The target was a BppU N-terminal domain-containing protein from the Terrabacteria group.

Target sequence: MKKVMFDSEQYPDFTYENNGVGTVKVQVSAANQAFPLEGIEIEISKEINGDEVVFFTGKTNSSGIIDDIYLPAKKGKKDIESASDIIYTTYIITATNPKTNAIKKYDIAVFDGMKIIQPITFSTIS

Starting minibinder sequence: DPKIEKLEREDPLLKKIMTKVIKEAKGNKEKFERLAHLEAIKYGMLSDPEFMKKVKMVHLNLFN

Predicted structure:
């Protein structure tokens, strides 16, 4: 098992299956969303063929936000008849506060053509 | 749309949320997305992918 940055040529089956695009906004705060946290390290990854594949890394801004993160997502059927025809791609968000070394991990579902807003809350303000 | 009517008949919480969000978003796609997430958080449904599939279904109906 290795940890690598995503490269579509290295994961052709994943790339073919996930030819749509979903959008993610991350909002990080402390004290039950009262205080935005700047400088929180965000990594978005997925296990593919036993590898930990990293799709995004970044740090939250002064408002505790990273916006407009684009991720591959399953597109699904052209003719949608019911909600069961709608599919998504699962990723893991890992948020690390470098000042406290606190870590939060979440599974997120990313849908082609729709934005997901993921709040993340730490117990301490720093 | 009969597909949306069926979804909302079978899931009253979805109907409640979507009625409010559609009214407040006034046809704006970004506002719909933001308001739908705020309401889903309020009811603890953001982490439920099966509920969010239904939200996507409504989203497709409005903005496809």
């Amino acid at each position: 098992m290795k940890k690598v940055m995503f490269d579509s040529e290295q994961y052709p089956d994943f790339t073919y299956e996930n030819n749509g695009v979903g959008t993610v906004k991350v909002q990080v705060s402390a004290a039950n969303q009262a205080f935005p946290l700047e400088g929180i390290e965000i990594e978005i990854s997925k296990e593919i063929n036993g590898d930990e594949v990293v799709f995004f890394t970044g740090k939250t801004n002064s408002s505790g936000i990273i916006d407009d993160i684009y991720l591959p997502a399953k597109k699904g059927k052209k003719d949608i008849e019911s909600a069961s025809d709608i599919i998504y791609t699962t990723y893991i968000i890992t948020a690390t506060n470098p000042k406290t070394n606190a870590i939060k991990k979440y599974d997120i579902a990313v849908f082609d053509g729709m934005k997901i807003i993921q709040p993340i809350t730490f117990s301490t303000i720093s | 749309d009969p597909k949306i009517e069926k979804l909302e008949r079978e899931d009253p919480l979805l109907k409640k949320i979507m009625t409010k969000v559609i009214k407040e978003a006034k046809g704006n796609k970004e506002k719909f997305e933001r308001l739908a997430h705020l309401e889903a958080i309020k009811y603890g449904m953001l982490s439920d992918p099966e509920f969010m599939k239904k939200v996507k279904m409504v989203h497709l109906n409005l903005f496809n």

All structures and all effects of sequence changes described here were computed predictions, not measurements.

The first mutant changed His59 to Asn in the binder's fourth helix, where the histidine lay against Met114 of the target. It was predicted to bind more weakly than the starting design, which remained the current lead. No reliable binding pose emerged, so any explanation was tentative, but a small amide probably offered the methionine less surface than the flat imidazole ring had.

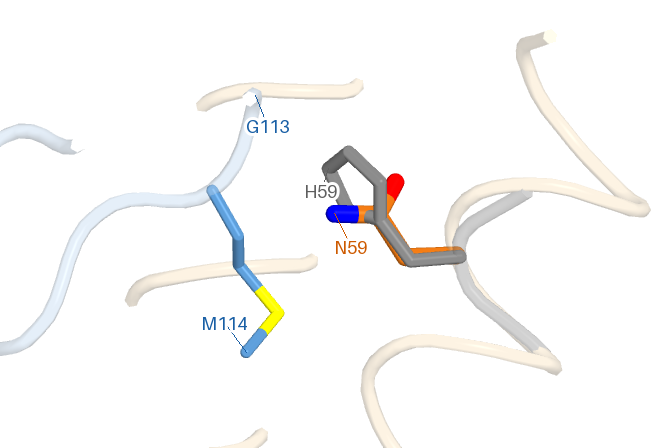
His59 to Asn, overlaid on the earlier pose near target Gly113 and Met114, with the old side chain gray, the new one orange and the target's residues blue. Each close-up shows one of several predicted models, with close polar atoms joined by dashes; the discussion ignores those that don't recur across predictions.

In the binder's third helix, the replacement Ile41 to Phe altered a side chain that rested on target Pro119. Predicted affinity was lower, and the mutant could not be placed on the target with confidence. Aromatic rings often stack well on proline, but this one may have been hard to accommodate in the interface as it then stood.

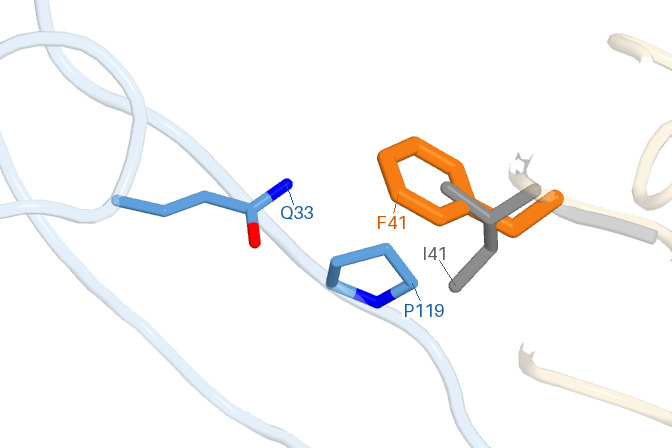
Ile41 to Phe, overlaid on the earlier pose, with target Gln33 and Pro119.

Thr19 to Val exchanged a hydroxyl for a methyl in the binder's second helix, at a site with no consistent target contact. The replacement was predicted to impair binding and left the pose uncertain. Interface contacts could not account for this, and any effect was presumably indirect.

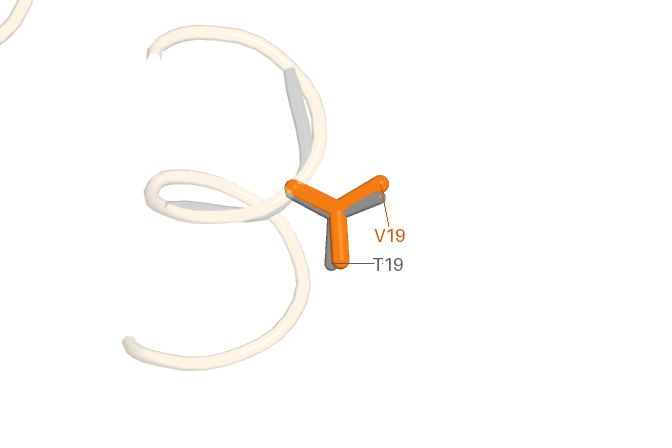
Thr19 to Val, overlaid on the earlier pose, with no target residue near enough to draw.

The next replacement was His37 to Val, in the binder's third helix. The histidine lay along a target strand, hydrogen bonding to the backbone of Lys115 and Ile117 and touching Ile116 and Ile117. Valine was computed to be unfavorable, with no dependable pose. Its side chain cannot form hydrogen bonds, so it may have left the strand's polar backbone without a partner.

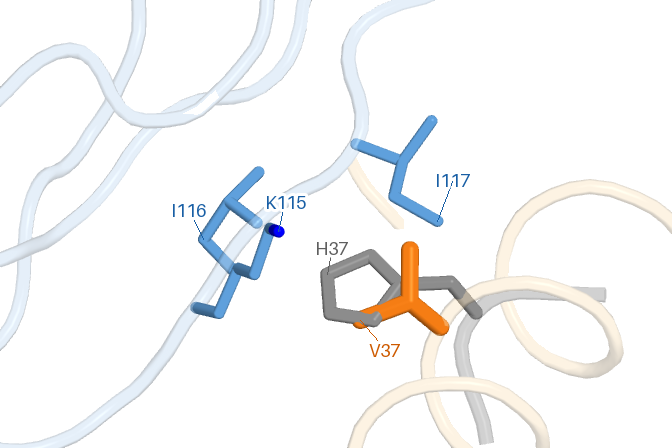
His37 to Val beside target Lys115, Ile116 and Ile117.

His37 to Ser put a small hydroxyl side chain in place of the same strand-contacting ring. This mutant was predicted to bind much more tightly and became the current lead. Ser37 kept the packing and backbone hydrogen bond with target Ile117 while giving up Lys115 and Ile116. Binder Glu33 now bonded to the backbone of Lys115 and touched Met114, and binder Leu46 shifted from target Pro119 to Gln118. Serine probably let the helix settle better against the strand while still supplying the polar group that valine lacked.

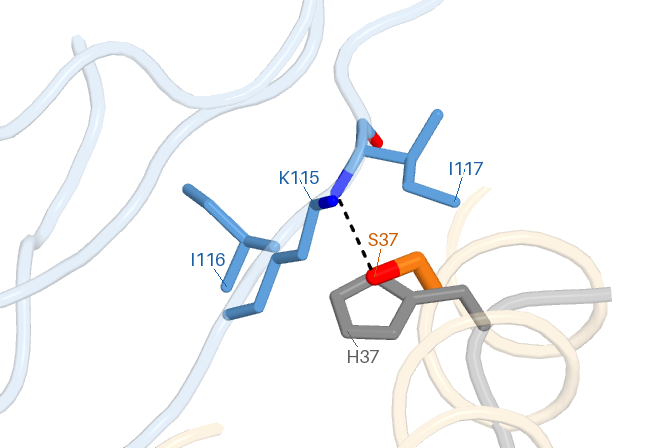
His37 to Ser beside target Lys115, Ile116 and Ile117.

With Ser37 in place, Arg34 to Trp changed a nearby binder residue that leaned on target Ile117. It was predicted to diminish binding. The tryptophan still touched Ile117 and gained no other partner, suggesting that extra hydrophobic bulk had little to offer here.

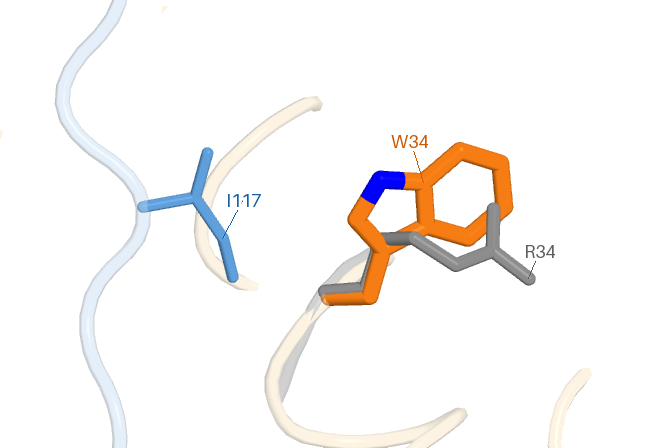
Arg34 to Trp next to target Ile117.

Glu33 to Asp shortened the binder side chain that contacted target Met114 and Lys115 and hydrogen bonded to the latter's backbone. Predicted affinity fell. Aspartate retained all of these interactions, so the contacts alone gave no explanation. Its shorter reach may have made the same bond less comfortable, and it is also a poorer helix former than glutamate.

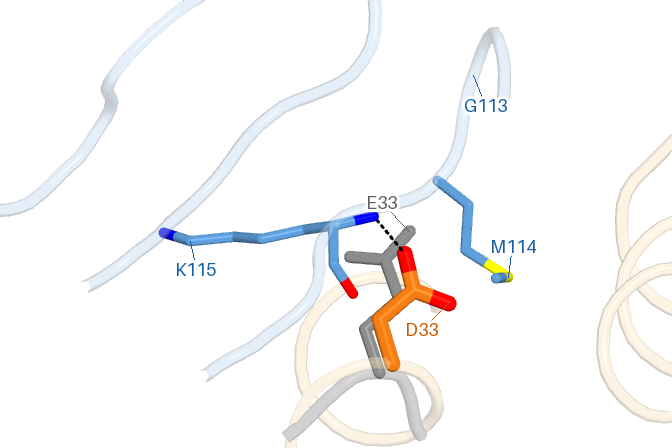
Glu33 to Asp with target Gly113, Met114 and Lys115.

Glu33 to Phe placed an aromatic ring at that same site against Met114 and Lys115. The mutant was predicted to bind far more weakly and had no well-defined pose. Phenylalanine removed both the negative charge and the side chain's capacity for hydrogen bonding. Together with the aspartate result, this suggested that the site favored a carboxylate with the reach of glutamate.

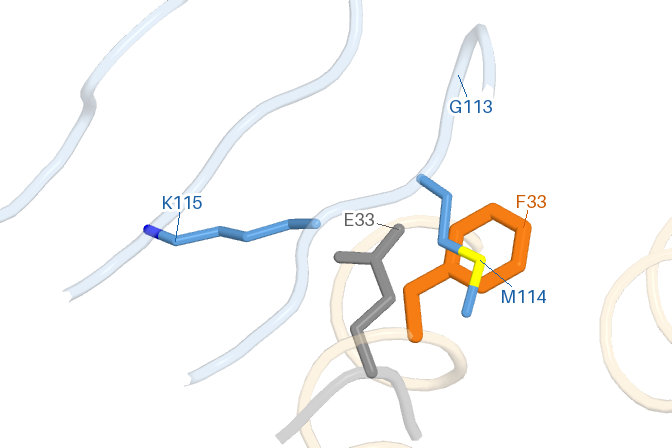
Glu33 to Phe with target Gly113, Met114 and Lys115.

In the binder's fourth helix, Lys54 to Asn replaced a residue that only grazed target Ala83. The change was computed to be strongly unfavorable, and the pose became unreliable. So slight a contact did not explain so large an effect. The lysine may have mattered through its charge or its support of the helix.

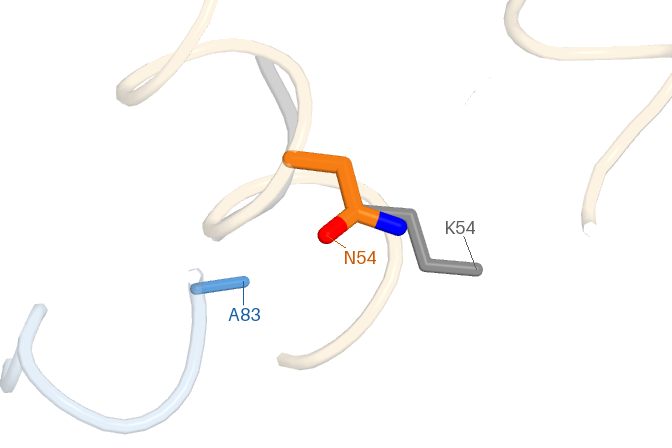
Lys54 to Asn near target Ala83.

Further along that helix, Met57 to Arg changed a binder side chain nestled against target Ile80 and Ser82. Predicted affinity was much lower. Arginine touched Ala83 instead, and the hydrogen bonds from binder Lys3 to the Ile80 backbone and from binder Glu33 to the Lys115 backbone disappeared. A charged group was probably ill suited to this partly nonpolar pocket and disturbed the seating of the whole binder.

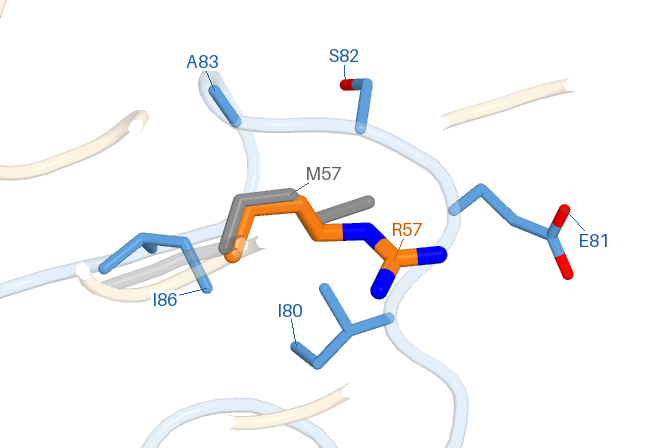
Met57 to Arg among target Ile80, Glu81, Ser82, Ala83 and Ile86.

Lys54 to Met returned to the binder residue that brushed target Ala83, this time with an uncharged side chain of similar length. It was predicted to impair binding severely, and no trustworthy pose was found. Methionine suits helices well, so loss of the positive charge was the more plausible cause shared with the asparagine mutant. The target's Glu81 and Asp85 might have attracted the lysine from a distance, although no such contact was seen.

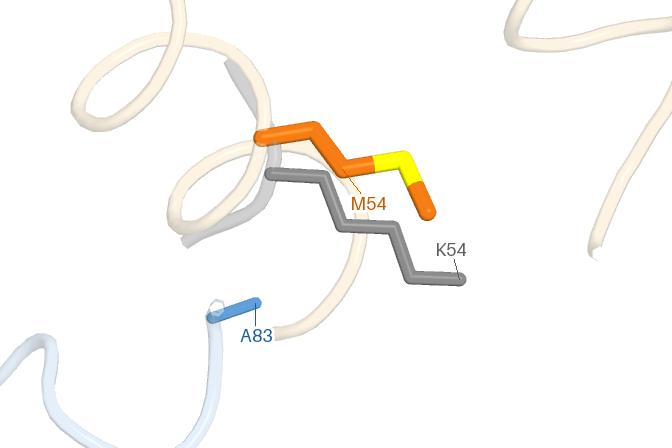
Lys54 to Met, overlaid on the earlier pose, near target Ala83.

Arg34 to Glu reversed the charge of the binder residue resting on target Ile117. This replacement was predicted to boost binding greatly, and the mutant became the current lead. Glutamate touched the same isoleucine, so no new contact explained the gain. Electrostatics offered a possible reason, since target Lys115 lay on the same strand. Tryptophan had removed the positive charge without benefit, which pointed to the negative charge itself being useful.

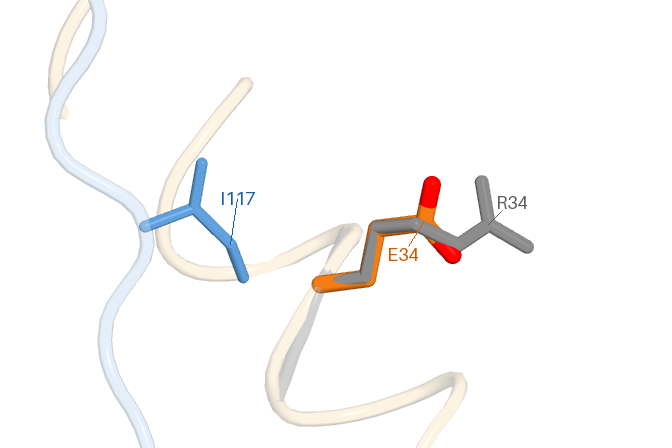
Arg34 to Glu next to target Ile117.

On the background of Glu34 and Ser37, Ile22 to Met altered a position in the binder's second helix that made no lasting contact with the target. The mutant was predicted to bind more weakly. Methionine made no lasting contact either, so the cause may have lain in the binder's own packing.

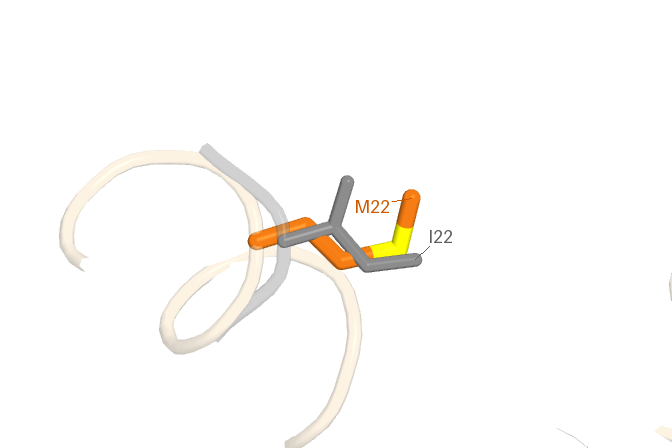
Ile22 to Met, with no target residue near enough to draw.

One mutant combined Lys3 to Leu with Lys56 to Tyr. In the binder's first helix, Lys3 touched target Glu81 and hydrogen bonded to the Ile80 backbone. In its fourth, Lys56 lay against Ile86, Phe111 and Met114 and bonded to the Asp112 backbone. Predicted affinity was essentially unchanged, and the pair was not kept. Leu3 lost the hydrogen bond but touched Glu81 and Ser82, while Tyr56 preserved the lysine's interactions and added packing on Asp112. Binder Lys29 also bonded to the backbone of target Gly113, and binder Met57 reached Ile86. Both replacements may have been neutral, or their effects may have cancelled.

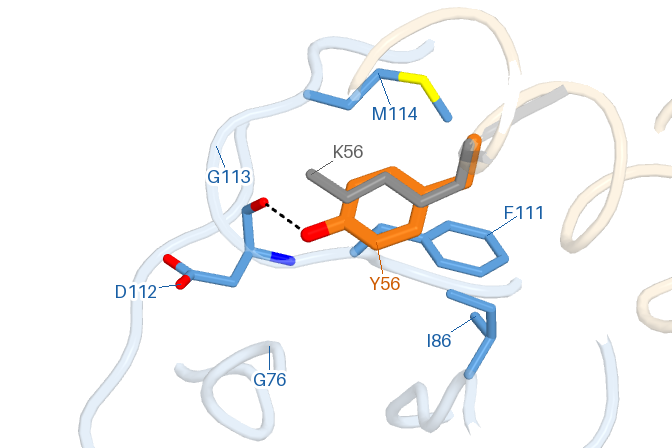
Lys56 to Tyr with target Gly76, Ile86, Phe111, Asp112, Gly113 and Met114.

Another paired Leu7 to Pro with Ser37 to Thr. Binder Leu7 made only glancing contact with target Ala83, whereas Ser37 packed against Ile117 and bonded to its backbone. The combination was computed to be highly unfavorable. Thr37 still touched Ile117 but lost the hydrogen bond. Pro7 had no steady target contact, binder Glu8 now met Ala83, and binder Lys3 left Glu81. Proline could have distorted the first helix, and threonine, branched like valine, could have fitted poorly against the strand, but the two effects could not be separated.

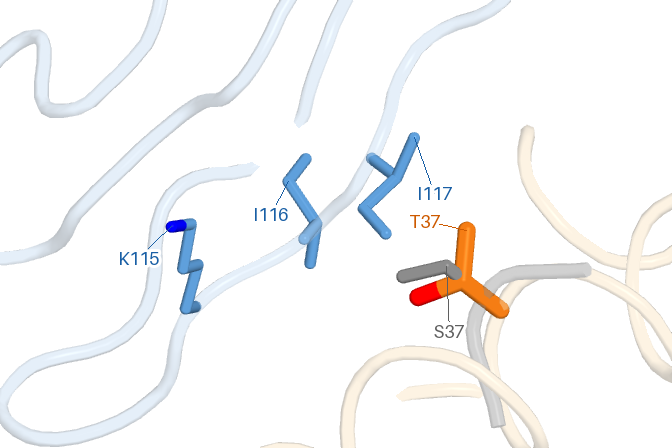
Ser37 to Thr beside target Lys115, Ile116 and Ile117.

Ile41 to Phe was then tried together with Met57 to Phe. In the current lead, binder Ile41 contacted target Pro119, and binder Met57 contacted Ser82 and Ala83. The pair was predicted to improve binding, and both replacements were carried forward. Phe41 stayed on Pro119, while Phe57 spread across Ile80, Glu81, Ser82, Ala83 and Ile86. Binder Leu7 settled onto Ala83, and binder Lys53 gained packing and a backbone hydrogen bond with Ser84. Fuller nonpolar filling of the pocket at position 57 was an appealing explanation, but that replacement was never tested alone. Phe41 had been unfavorable in the starting design, so it was either helpful in its new surroundings or a cost that Phe57 outweighed.

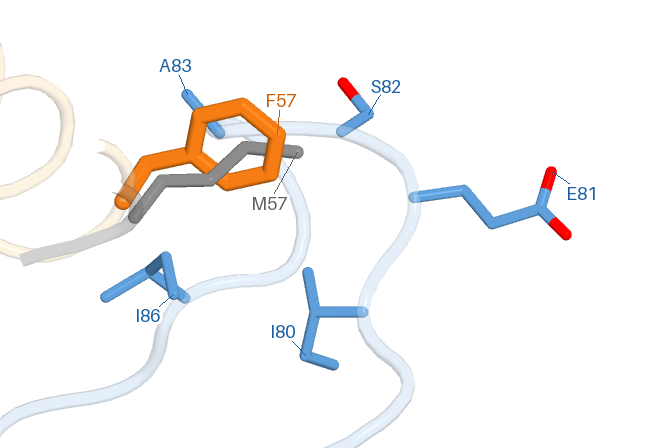
Met57 to Phe among target Ile80, Glu81, Ser82, Ala83 and Ile86.

At the binder's C-terminus, Asn64 to Gln lengthened a residue that just reached target Lys78. Predicted binding was about the same, and the current lead stood. Glutamine made equally marginal contact, as might be expected of a similar amide at the edge of the interface.

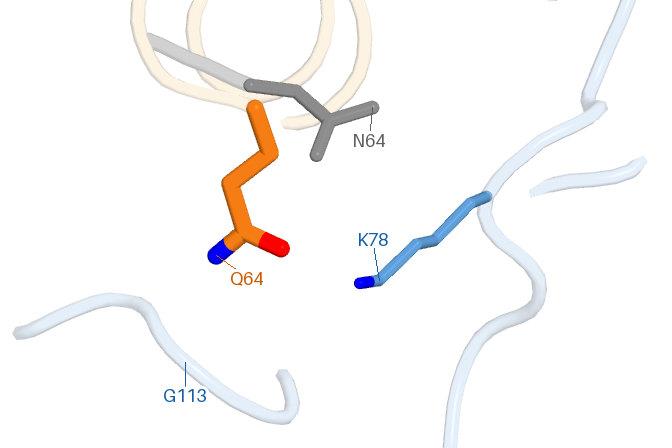
Asn64 to Gln near target Lys78 and Gly113.

Ser47 to His, in a binder loop, was combined with Leu60 to Phe in the fourth helix. The serine skimmed target Asp107, and the leucine lay against Lys78 and Ile80. The pair was computed to be neutral and was not adopted. His47 touched target Tyr106 and Gln118 and hydrogen bonded to the latter, but Phe60 kept only Ile80, and binder Lys53 lost its interactions with Ser84. Gains in one region may have been offset by losses in the other.

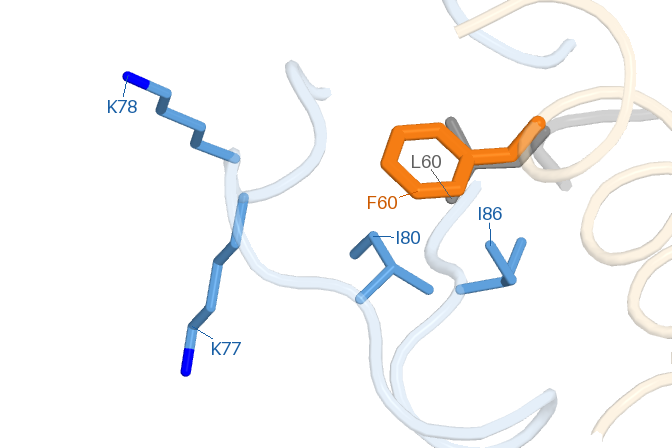
Leu60 to Phe with target Lys77, Lys78, Ile80 and Ile86.

Leu7 to Ile changed the branching of the binder side chain that now rested on target Ala83. It made no appreciable difference to predicted affinity, so leucine was retained. Isoleucine touched Ala83 only lightly, suggesting that close packing there contributed little.

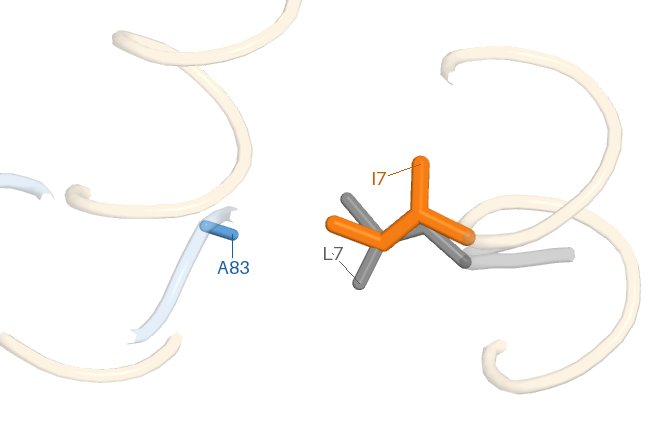
Leu7 to Ile near target Ala83.

The best design overall carried Arg34 to Glu, His37 to Ser, Ile41 to Phe and Met57 to Phe. It was predicted to bind much more tightly than the starting design, with a confidently modelled interface.

Final sequence: DPKIEKLEREDPLLKKIMTKVIKEAKGNKEKFEELASLEAFKYGMLSDPEFMKKVKFVHLNLFN

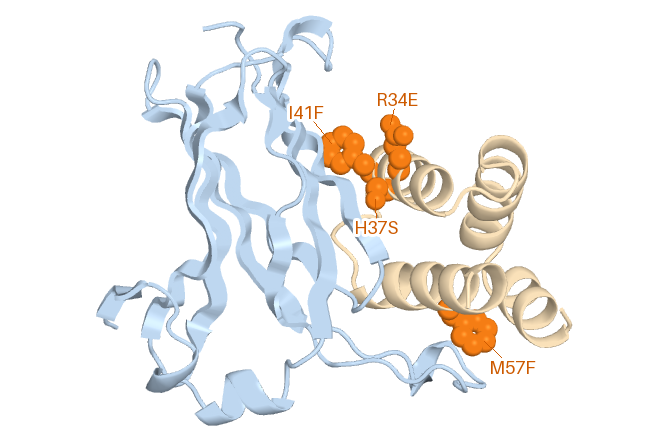
The final complex, with the target pale blue, the binder pale orange and the side chains that differ from the start shown as orange spheres.

Taken together, the predictions favored a binder that engaged two regions of this target. Along the strand from Met114 to Pro119, they favored glutamate at binder position 33 and a small, unbranched serine at 37, each hydrogen bonding to the target backbone. They also favored a negative charge at 34 and a nonpolar side chain at 41 over Pro119, where phenylalanine succeeded only in combination.

In the second region, the binder's fourth helix covered the target's Ile80 to Tyr88 stretch along with Phe111 and Met114. The preferred design had a large nonpolar residue at 57, flanked by Pro49, Met52 and Leu60, with histidine at 59 against Met114. Lys53 and Lys56 combined packing with backbone hydrogen bonds, and lysine was preferred at 54 despite its scant contact.

The predictions argued against shortening Glu33 or making it aromatic, and against tryptophan at 34, valine at 37, arginine at 57, asparagine at 59 and neutral residues at 54. They also disfavored the pairing of Pro7 with Thr37, and even conservative replacements at 19 and 22, away from the interface.